The surface that this binder covers is a stretch of beta strands and their connecting loops, where a hydrophobic patch lies beside a cluster of acidic side chains. It belongs to a DUF2642 domain-containing protein from an unclassified Geomicrobium, and the binder is an antibody Fv. All structures here are modelled, and each verdict rests on a computed assessment of the interface, with no affinity ever measured.

Target sequence: MIRWLLKCFCFRPQTLKGLLYKKVGKQVQVFTPFGVVSGTVVAVRGDYVVQIDADDREVLTNLWKIEMINEI

Starting design: VH: QVQLVQSGAEVAKPGTSVKLSCKASGYSSDRINQQWVKQRPGQGLEWIGTIFFGFDVAGYAQKFQGKATLTADKSSKTVYMHLSSLASEDSAVYYCARTQYDEKATEVYWGQGTSVTVSS VL: DIVMTQSHLSMSTSLGDPVSITCKASQDVGSYLAWYQQKPGQSPRRLIYSTSNRAIGVPDRFTGSGAGTDFTFTISSVQAEDLAVYYCQQKFGLTRTFGGGTKLEIK

Predicted complex (target, then binder):
């Protein structure tokens, strides 16, 4: 039952930013306390990631709110 | 309502370059992307690339890597496509399409098309 | 790049009849699939996005379905104004790919 979630300290903004840069151009699920954002990663800025969803909308997610990511 | 107005028809010699423009008028959002699409006479649609205004990011079809370059001028709400090393196969109509959204809807607007003719 | 294949270059139907147009992807594109209509002499128009969602102002006779690699676009009751070429487009990742197009002709 112990999930990757116990490693939330590994998702500090700088570490997570590096991980997300490797996902640019990829379909990614971004999990937050408020829901899941699915889409293509198009940019990573200092404190957020930008994804494009299936409706071509740009969705910005603050890095500090991200609990998990999953490439799909 | 947003209208996309593309630059006028071009006639160019092989080996030269051309820069096409696509200007939005009317309401505009900061959260937009624009794609460029090629269509040769009697042929289907070919995606060239898409530019995401807010982040200076563009994706291109492999076929158009090195052929097409997309840039944007946010203040004038204009996207440009530069086509290099023109050849006869570059003769086509080029469409731009803009996706923009607000809380109510996501809209896709198409320009009228720009004809490019590469004459020998 | 992902290849999108529309197996029929043209299809012929009668007014009021249903018609279905298919599109196959060379790899799994999830639900990231749109359908466009291009009438003679006009710019394209988006009809369907995210596989099955109609764009604003699109009549409900136009529907989309499918997932992964196999997608279908259906007109439940063909009208005269539906004479056009129909294209699928995948939007998986940073690249896009149109299918080759299917021309709908009305008998």
């Amino acid at each position: 039952m112990i999930r990757w979630l116990l490693k939330c300290f590994c998702f500090r903004p700088q570490t997570l930013k590096g991980l997300l840069y490797k996902k640019v151009g990829k379909q990614v699920q971004v999990f937050t306390p408020f829901g899941v954002v699915s889409g293509t990663v198009v940019a990573v800025r200092g404190d957020y990631v930008v994804q494009i969803d299936a409706d071509d909308r740009e969705v910005l997610t603050n890095l500090w709110k991200i609990e998990m990511i999953n490439e799909i | 309502q947003v209208q996309l107005v593309q630059s006028g028809a071009e006639v160019a010699k092989p080996g030269t370059s051309v820069k096409l423009s696509c200007k939005a008028s009317g309401y505009s959002s900061d959260r937009i992307n624009q794609q460029w699409v090629k269509q040769r006479p009697g042929q289907g649609l070919e995606w060239i690339g898409t530019i995401f205004f807010g982040f200076d990011v563009a994706g291109y079809a492999q076929k158009f890597q090195g052929k097409a370059t997309l840039t944007a001028d946010k203040s004038s709400k204009t996207v440009y496509m530069h086509l290099s090393s023109l050849a006869s196969e570059d003769s086509a109509v080029y469409y731009c399409a803009r996706t923009q959204y607000d809380e109510k809807a996501t809209e896709v607007y198409w320009g009228q098309g720009t004809s490019v003719t590469v004459s020998s | 790049d992902i290849v999108m294949t529309q197996s029929h270059l043209s299809m012929s139907t009668s007014l009021g009849d249903p018609v279905s147009i298919t599109c196959k992807a060379s790899q799994d594109v999830g639900s990231y699939l749109a359908w466009y209509q291009q009438k003679p002499g006009q710019s394209p128009r988006r009809l369907i996005y995210s596989t099955s969602n109609r764009a604003i102002g699109v009549p409900d006779r136009f529907t989309g379905s499918g997932a992964g690699t196999d997608f279908t676009f259906t007109i439940s009751s063909v009208q005269a104004e539906d004479l056009a070429v129909y294209y699928c487009q995948q939007k998986f990742g940073l690249t896009r790919t149109f299918g080759g197009g299917t021309k709908l002709e009305i008998k």

Numbering runs sequentially along each chain, rather than by an antibody scheme. Binder residues are marked heavy or light, and unmarked residues are the target's. The hydrophobic patch includes V42, A43, V50 and I52, while the acidic cluster comprises D55 and D56, at a turn, and nearby E58. Each round edits the template, meaning the best design so far, and is judged against it.

Round 1 combines heavy T106Q in CDR-H3 with light Y32L in CDR-L1. The threonine hydrogen-bonds to D55 and R57. The tyrosine lies against Q27, D53 and A54, with hydrogen bonds to Q27 and the S38 backbone. The variant is predicted to bind more weakly, and the starting design remains the template. No reliable pose emerges, so the new contacts are unknown and neither edit can be singled out.

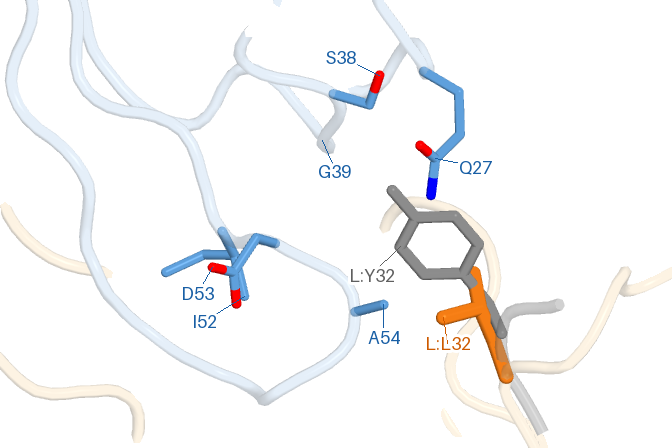
Light Y32L near Q27, S38, D53 and A54, with the old side chain in gray, the new one in orange and target residues in blue. The close-ups each come from a single predicted structure, whose polar contacts are dashed; the discussion ignores those that don't recur across predictions.

Round 2 pairs heavy F55Y in CDR-H2 with light G93Y in CDR-L3. The phenylalanine rests on A43, Y48, V50, E58 and L60, and the glycine makes a backbone hydrogen bond to T40. Together the edits are predicted to be helpful, and both enter the template. In a shifted pose, heavy Y55 covers V42, A43 and V50 and hydrogen-bonds to E58, while light Y93 reaches I72. Tyrosine plausibly suits the border between hydrophobic and acidic surfaces, although this round cannot divide the credit.

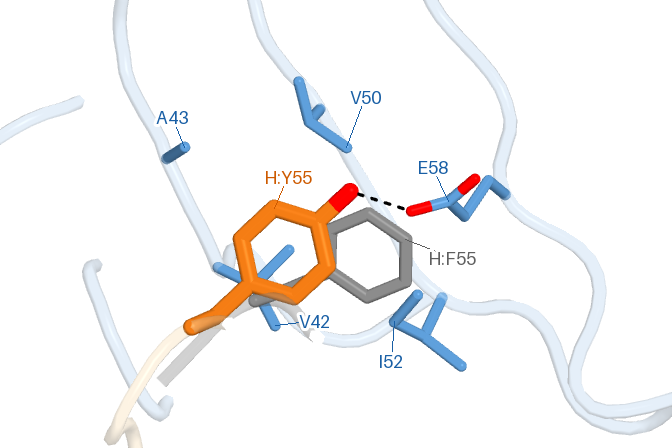
Heavy F55Y among V42, A43, V50 and E58, with the old binder overlaid on the new pose.

In round 3, light Y32F removes the hydroxyl from a tyrosine that now contacts A54 and D55 and hydrogen-bonds to the latter. The prediction is weaker binding. The pose moves, and the phenylalanine settles against Q27, G39, D53 and A54. The ring still finds a surface, so the missing bond to D55 is the likely cost.

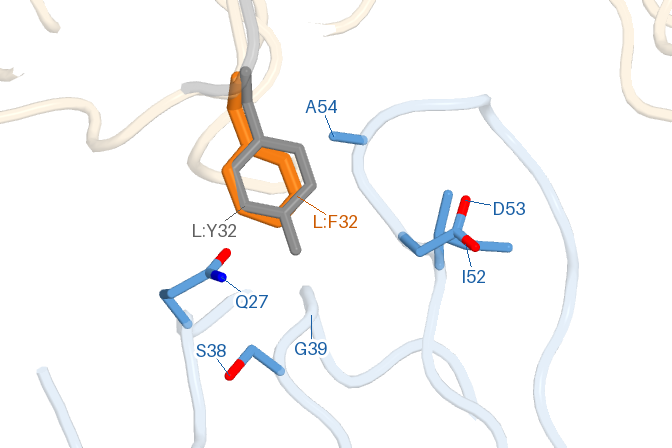
Light Y32F beside Q27, G39, D53 and A54, with the old binder overlaid on the new pose.

Round 4 tries light Y93G, taking away the ring that touches I72 while keeping heavy Y55. This reversion is predicted to bind worse. Glycine regains its backbone bond to T40, but the pose shifts, and the hydrogen bonds from heavy N33 to D56 and from light F92 to Q27 disappear. The tyrosine therefore seems to contribute, perhaps by holding the loop in a favorable position.

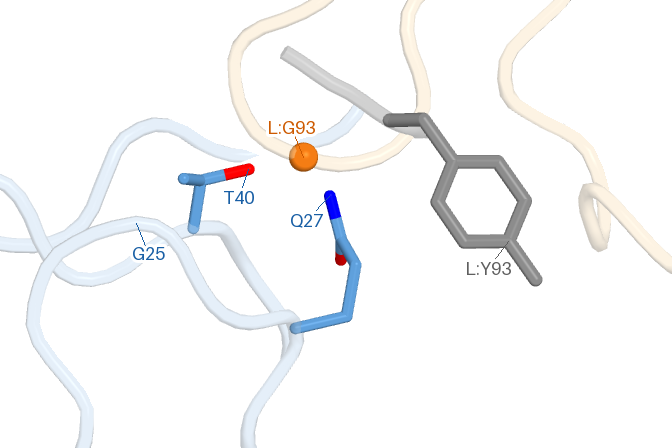
Light Y93G near G25, Q27 and T40, with the old binder overlaid on the new pose.

The edit in round 5 is heavy F52L, at a CDR-H2 position whose ring spans T40, V42 and I52. It is predicted to be very harmful. Leucine keeps V42 and I52 but misses T40, and as the binder shifts, heavy V57 leaves V24 and V42. Hydrophobicity alone appears insufficient here, and the broad, flat ring probably helps seat the whole loop.

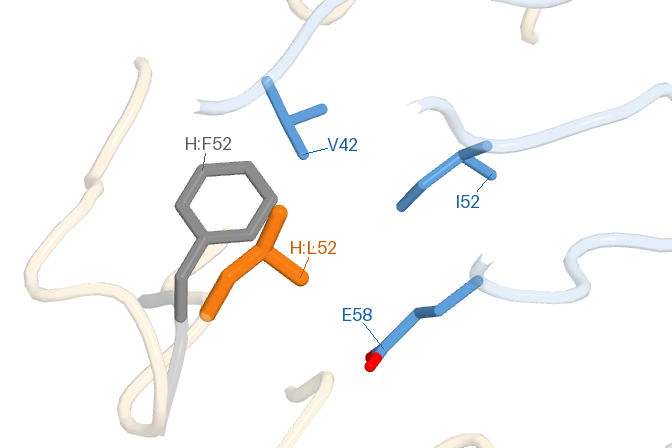
Heavy F52L near V42, I52 and E58, with the old binder overlaid on the new pose.

Round 6 makes heavy G59D, replacing a CDR-H2 glycine that has no persistent contact with the target. The variant is predicted to bind far more weakly. It yields no dependable pose, so contacts cannot explain the loss. Aspartate may crowd the interface or bring an unwelcome charge, but both are conjectures.

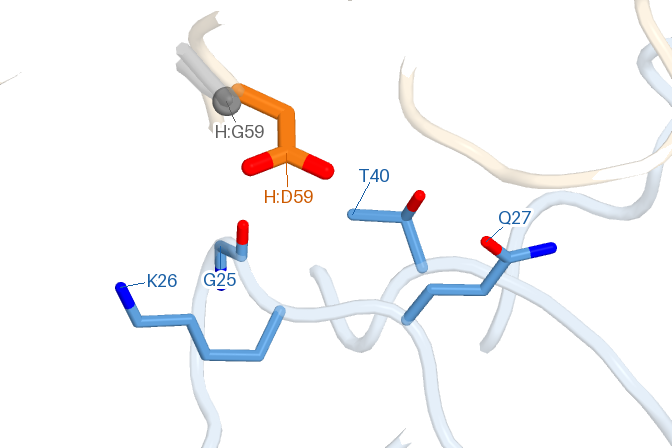
Heavy G59D near G25, K26, Q27 and T40, with the variant overlaid on the earlier design's pose.

Round 7 turns to CDR-H3 with heavy Y101L. The tyrosine leans on D56 and hydrogen-bonds to its backbone. Tighter binding is predicted, and the leucine is carried forward. It contacts I52 as well as D56, while neighboring heavy D102 gains hydrogen bonds to the backbones of D56 and E58. A smaller, branched side chain apparently lets the loop fit against the strand, even though this brings heavy D102 close to the like charge of E58.

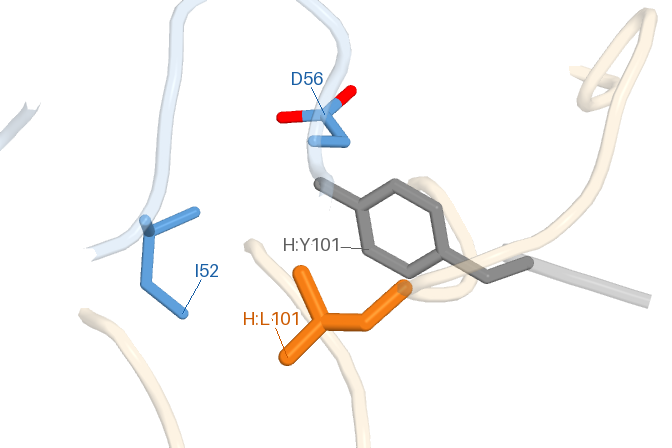
Heavy Y101L beside I52 and D56, with the old binder overlaid on the new pose.

Round 8 joins heavy E103S in CDR-H3 to light Y32F. The glutamate has no lasting target contact, whereas the tyrosine still touches A54 and bonds to D55. The pair is predicted to bind worse, and neither edit is kept. The serine also stays off the target, and the phenylalanine retains only A54. Losing D55 is the likelier cause, in keeping with round 3, but the serine's own effect is unresolved.

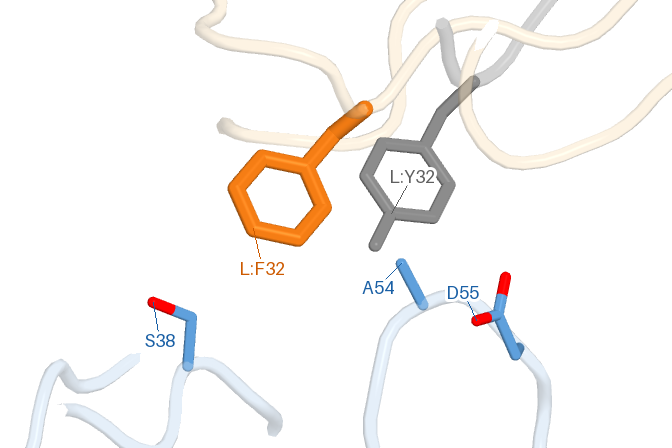
Light Y32F near S38, A54 and D55.

In round 9, heavy N33K replaces a CDR-H1 asparagine that hydrogen-bonds to D56. This design is predicted to bind more tightly and becomes the template. The lysine lies along D56 and forms a salt bridge with it, while heavy T99 and light R96 lose their bonds to that residue. A flexible, positive side chain seems to serve this aspartate well enough to outweigh those losses.

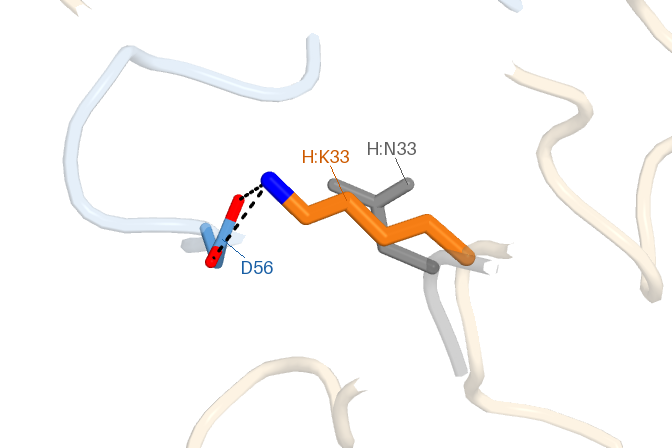
Heavy N33K next to D56.

Round 10 exchanges that lysine, with its salt bridge to D56, for arginine through heavy K33R. The edit is predicted to be harmless but no improvement, so lysine stays. Arginine preserves the bridge and adds a hydrogen bond to the D53 backbone. The shared positive charge probably matters more than the additional bond.

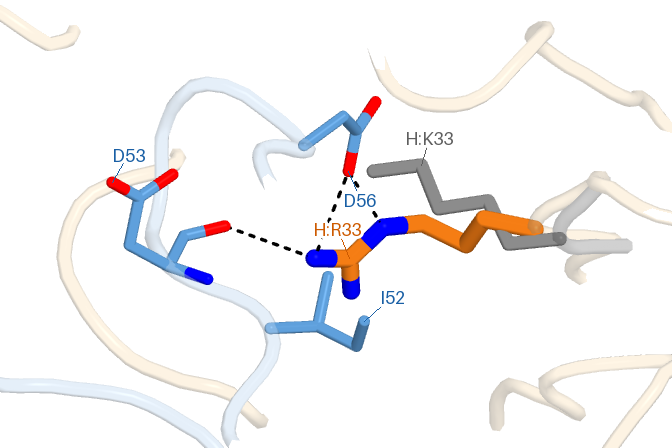
Heavy K33R near I52, D53 and D56.

Round 11 applies light Y93G to the current template, where the tyrosine only grazes Q27 and I72. Predicted binding is far worse. The glycine backbone bonds to Q27, but light F92 loses its own bond there, and light Y32 loses its hold on D55. As in round 4, the tyrosine's value may lie in positioning its neighbors, since its direct contacts are too faint to explain the drop.

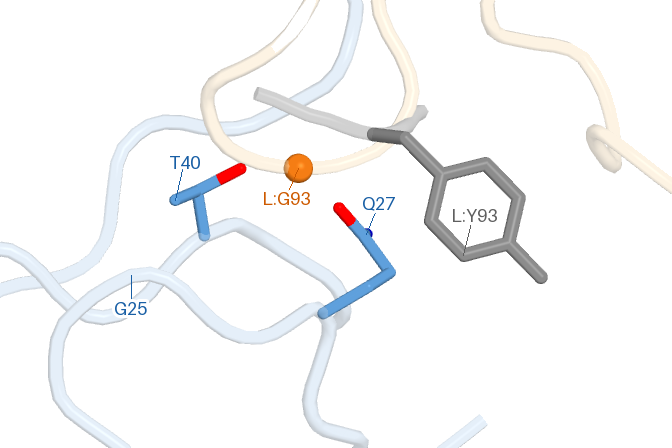
Light Y93G near G25, Q27 and T40, with the old binder overlaid on the new pose.

Round 12 introduces heavy T106P, at a threonine that no longer makes steady contact with the target. Predicted binding is essentially unchanged, and the threonine is retained. Proline also stays clear of the target, which suggests that the loop can accept a more rigid backbone here.

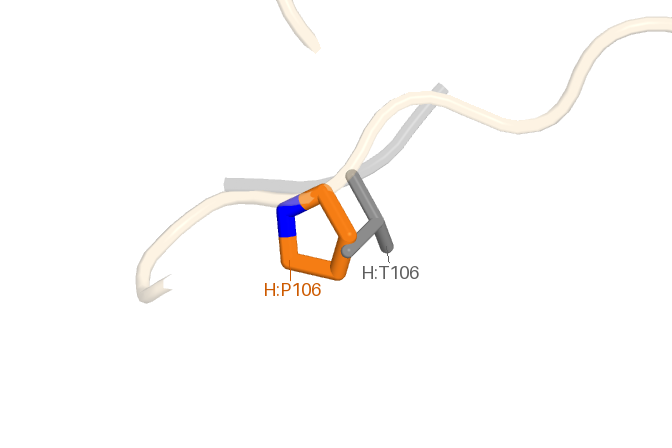
Heavy T106P, with no target residue close enough to be drawn.

Round 13 couples heavy T106P with light N53K in CDR-L2. Neither original residue consistently touches the target. The combination is predicted to bind much more weakly. The proline now meets D56 and the lysine forms a salt bridge with D55, but the pose changes, weakening the contacts made by heavy K33, F52 and Y55. Since proline alone is tolerated, suspicion falls on the lysine or on the pairing.

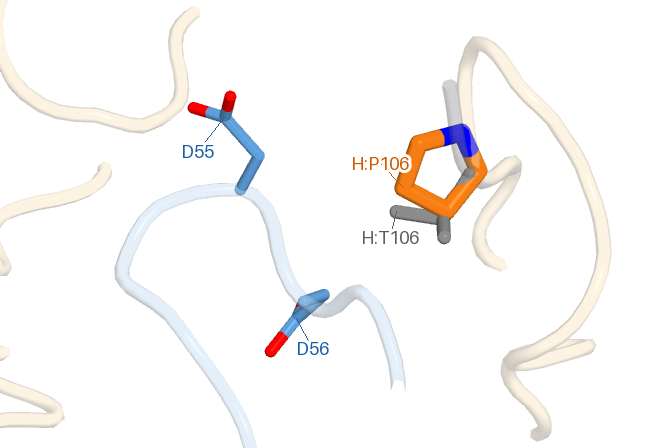
Heavy T106P beside D55 and D56, with the old binder overlaid on the new pose.

Round 14 tests light N53K alone, again replacing an asparagine with no stable target contact. It is predicted to be very harmful, so the lysine is enough to cause such a loss. The bridge to D55 forms and the pose shifts again: heavy K33 no longer lies against D56, heavy F52 leaves T40, and heavy Y55 leaves V42. The new attraction seems to pull the binder away from a better overall fit.

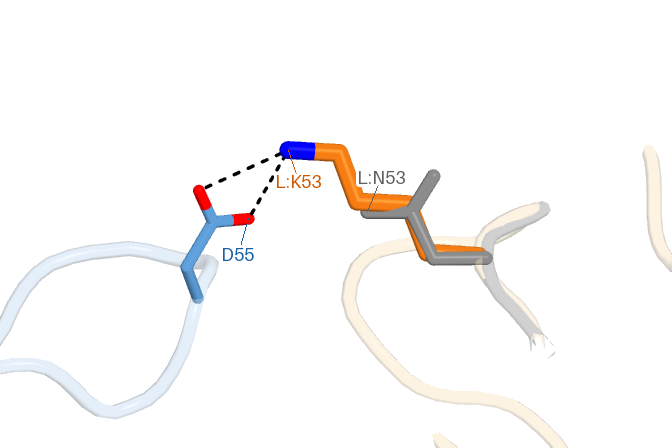
Light N53K next to D55, with the old binder overlaid on the new pose.

Round 15 makes heavy V57L, enlarging a CDR-H2 side chain that sits on V24 and V42. The variant is predicted to bind far worse. Leucine keeps those contacts and adds G25, yet heavy D102 loses its hydrogen bonds to the D56 and E58 backbones. The extra bulk may disturb the fit across the interface, although the local contacts give no clear reason.

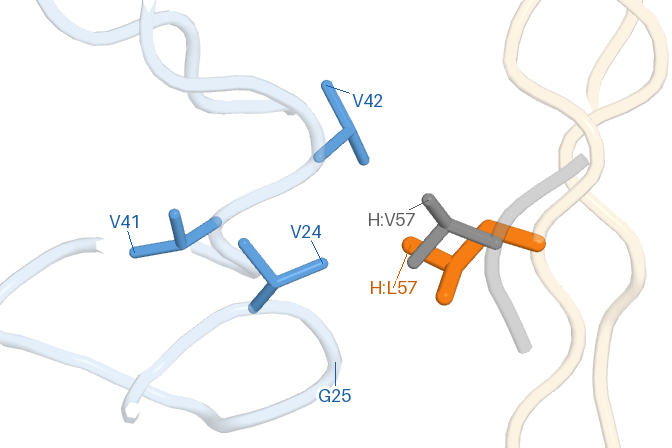
Heavy V57L among V24, G25, V41 and V42.

Round 16 tries light K91R in CDR-L3, where the lysine forms a salt bridge with D56. Binding is predicted to be about the same, and the template stands. Arginine maintains the bridge and adds a hydrogen bond to the A54 backbone. As at heavy position 33, either positive side chain appears adequate.

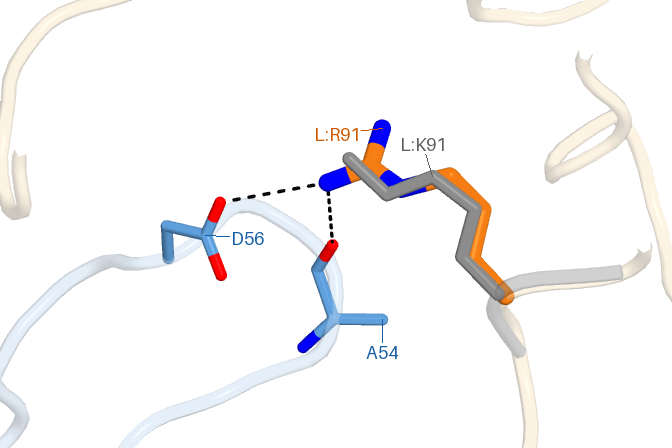
Light K91R near A54 and D56.

The best design overall is the template from round 9, carrying heavy N33K, F55Y and Y101L together with light G93Y. It has a confidently modelled interface and is predicted to bind far better than the starting design.

Final design: VH: QVQLVQSGAEVAKPGTSVKLSCKASGYSSDRIKQQWVKQRPGQGLEWIGTIFFGYDVAGYAQKFQGKATLTADKSSKTVYMHLSSLASEDSAVYYCARTQLDEKATEVYWGQGTSVTVSS VL: DIVMTQSHLSMSTSLGDPVSITCKASQDVGSYLAWYQQKPGQSPRRLIYSTSNRAIGVPDRFTGSGAGTDFTFTISSVQAEDLAVYYCQQKFYLTRTFGGGTKLEIK

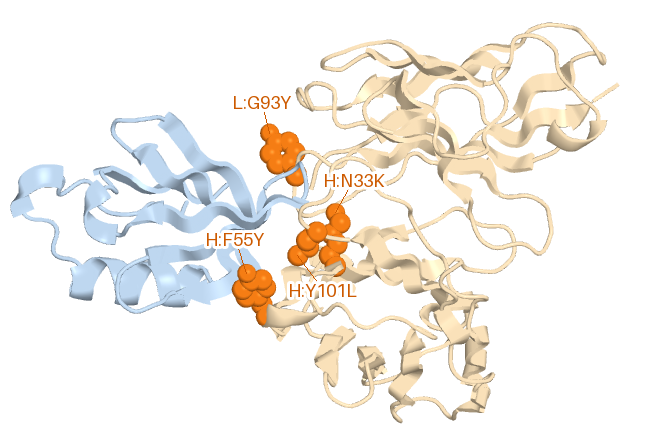
The whole final complex, with the target in pale blue, the binder in pale orange and the side chains that differ from the start as orange spheres.

On this target, the predictions favor positive charge around D56, supplied by lysine or arginine at heavy 33 and light 91. D55 is served better by tyrosine than phenylalanine at light 32, and E58 pairs with heavy R31 and the hydroxyl of heavy Y55. Over the hydrophobic patch, the preferred design has aromatic rings at heavy 52 and 55, a compact valine at heavy 57, and leucine at heavy 101, where it meets I52 and seems to let heavy D102 bond to the target backbone. Near Q27, which the backbones of light F92 and L94 engage, tyrosine is favored over glycine at light 93 despite its slight direct contact.

The predictions argue against replacing heavy F52 or V57 with leucine, putting aspartate in place of heavy G59, or reaching for D55 with a lysine at light 53. Added charge or bulk appears useful only when the binder can still meet the hydrophobic patch and the acidic cluster together.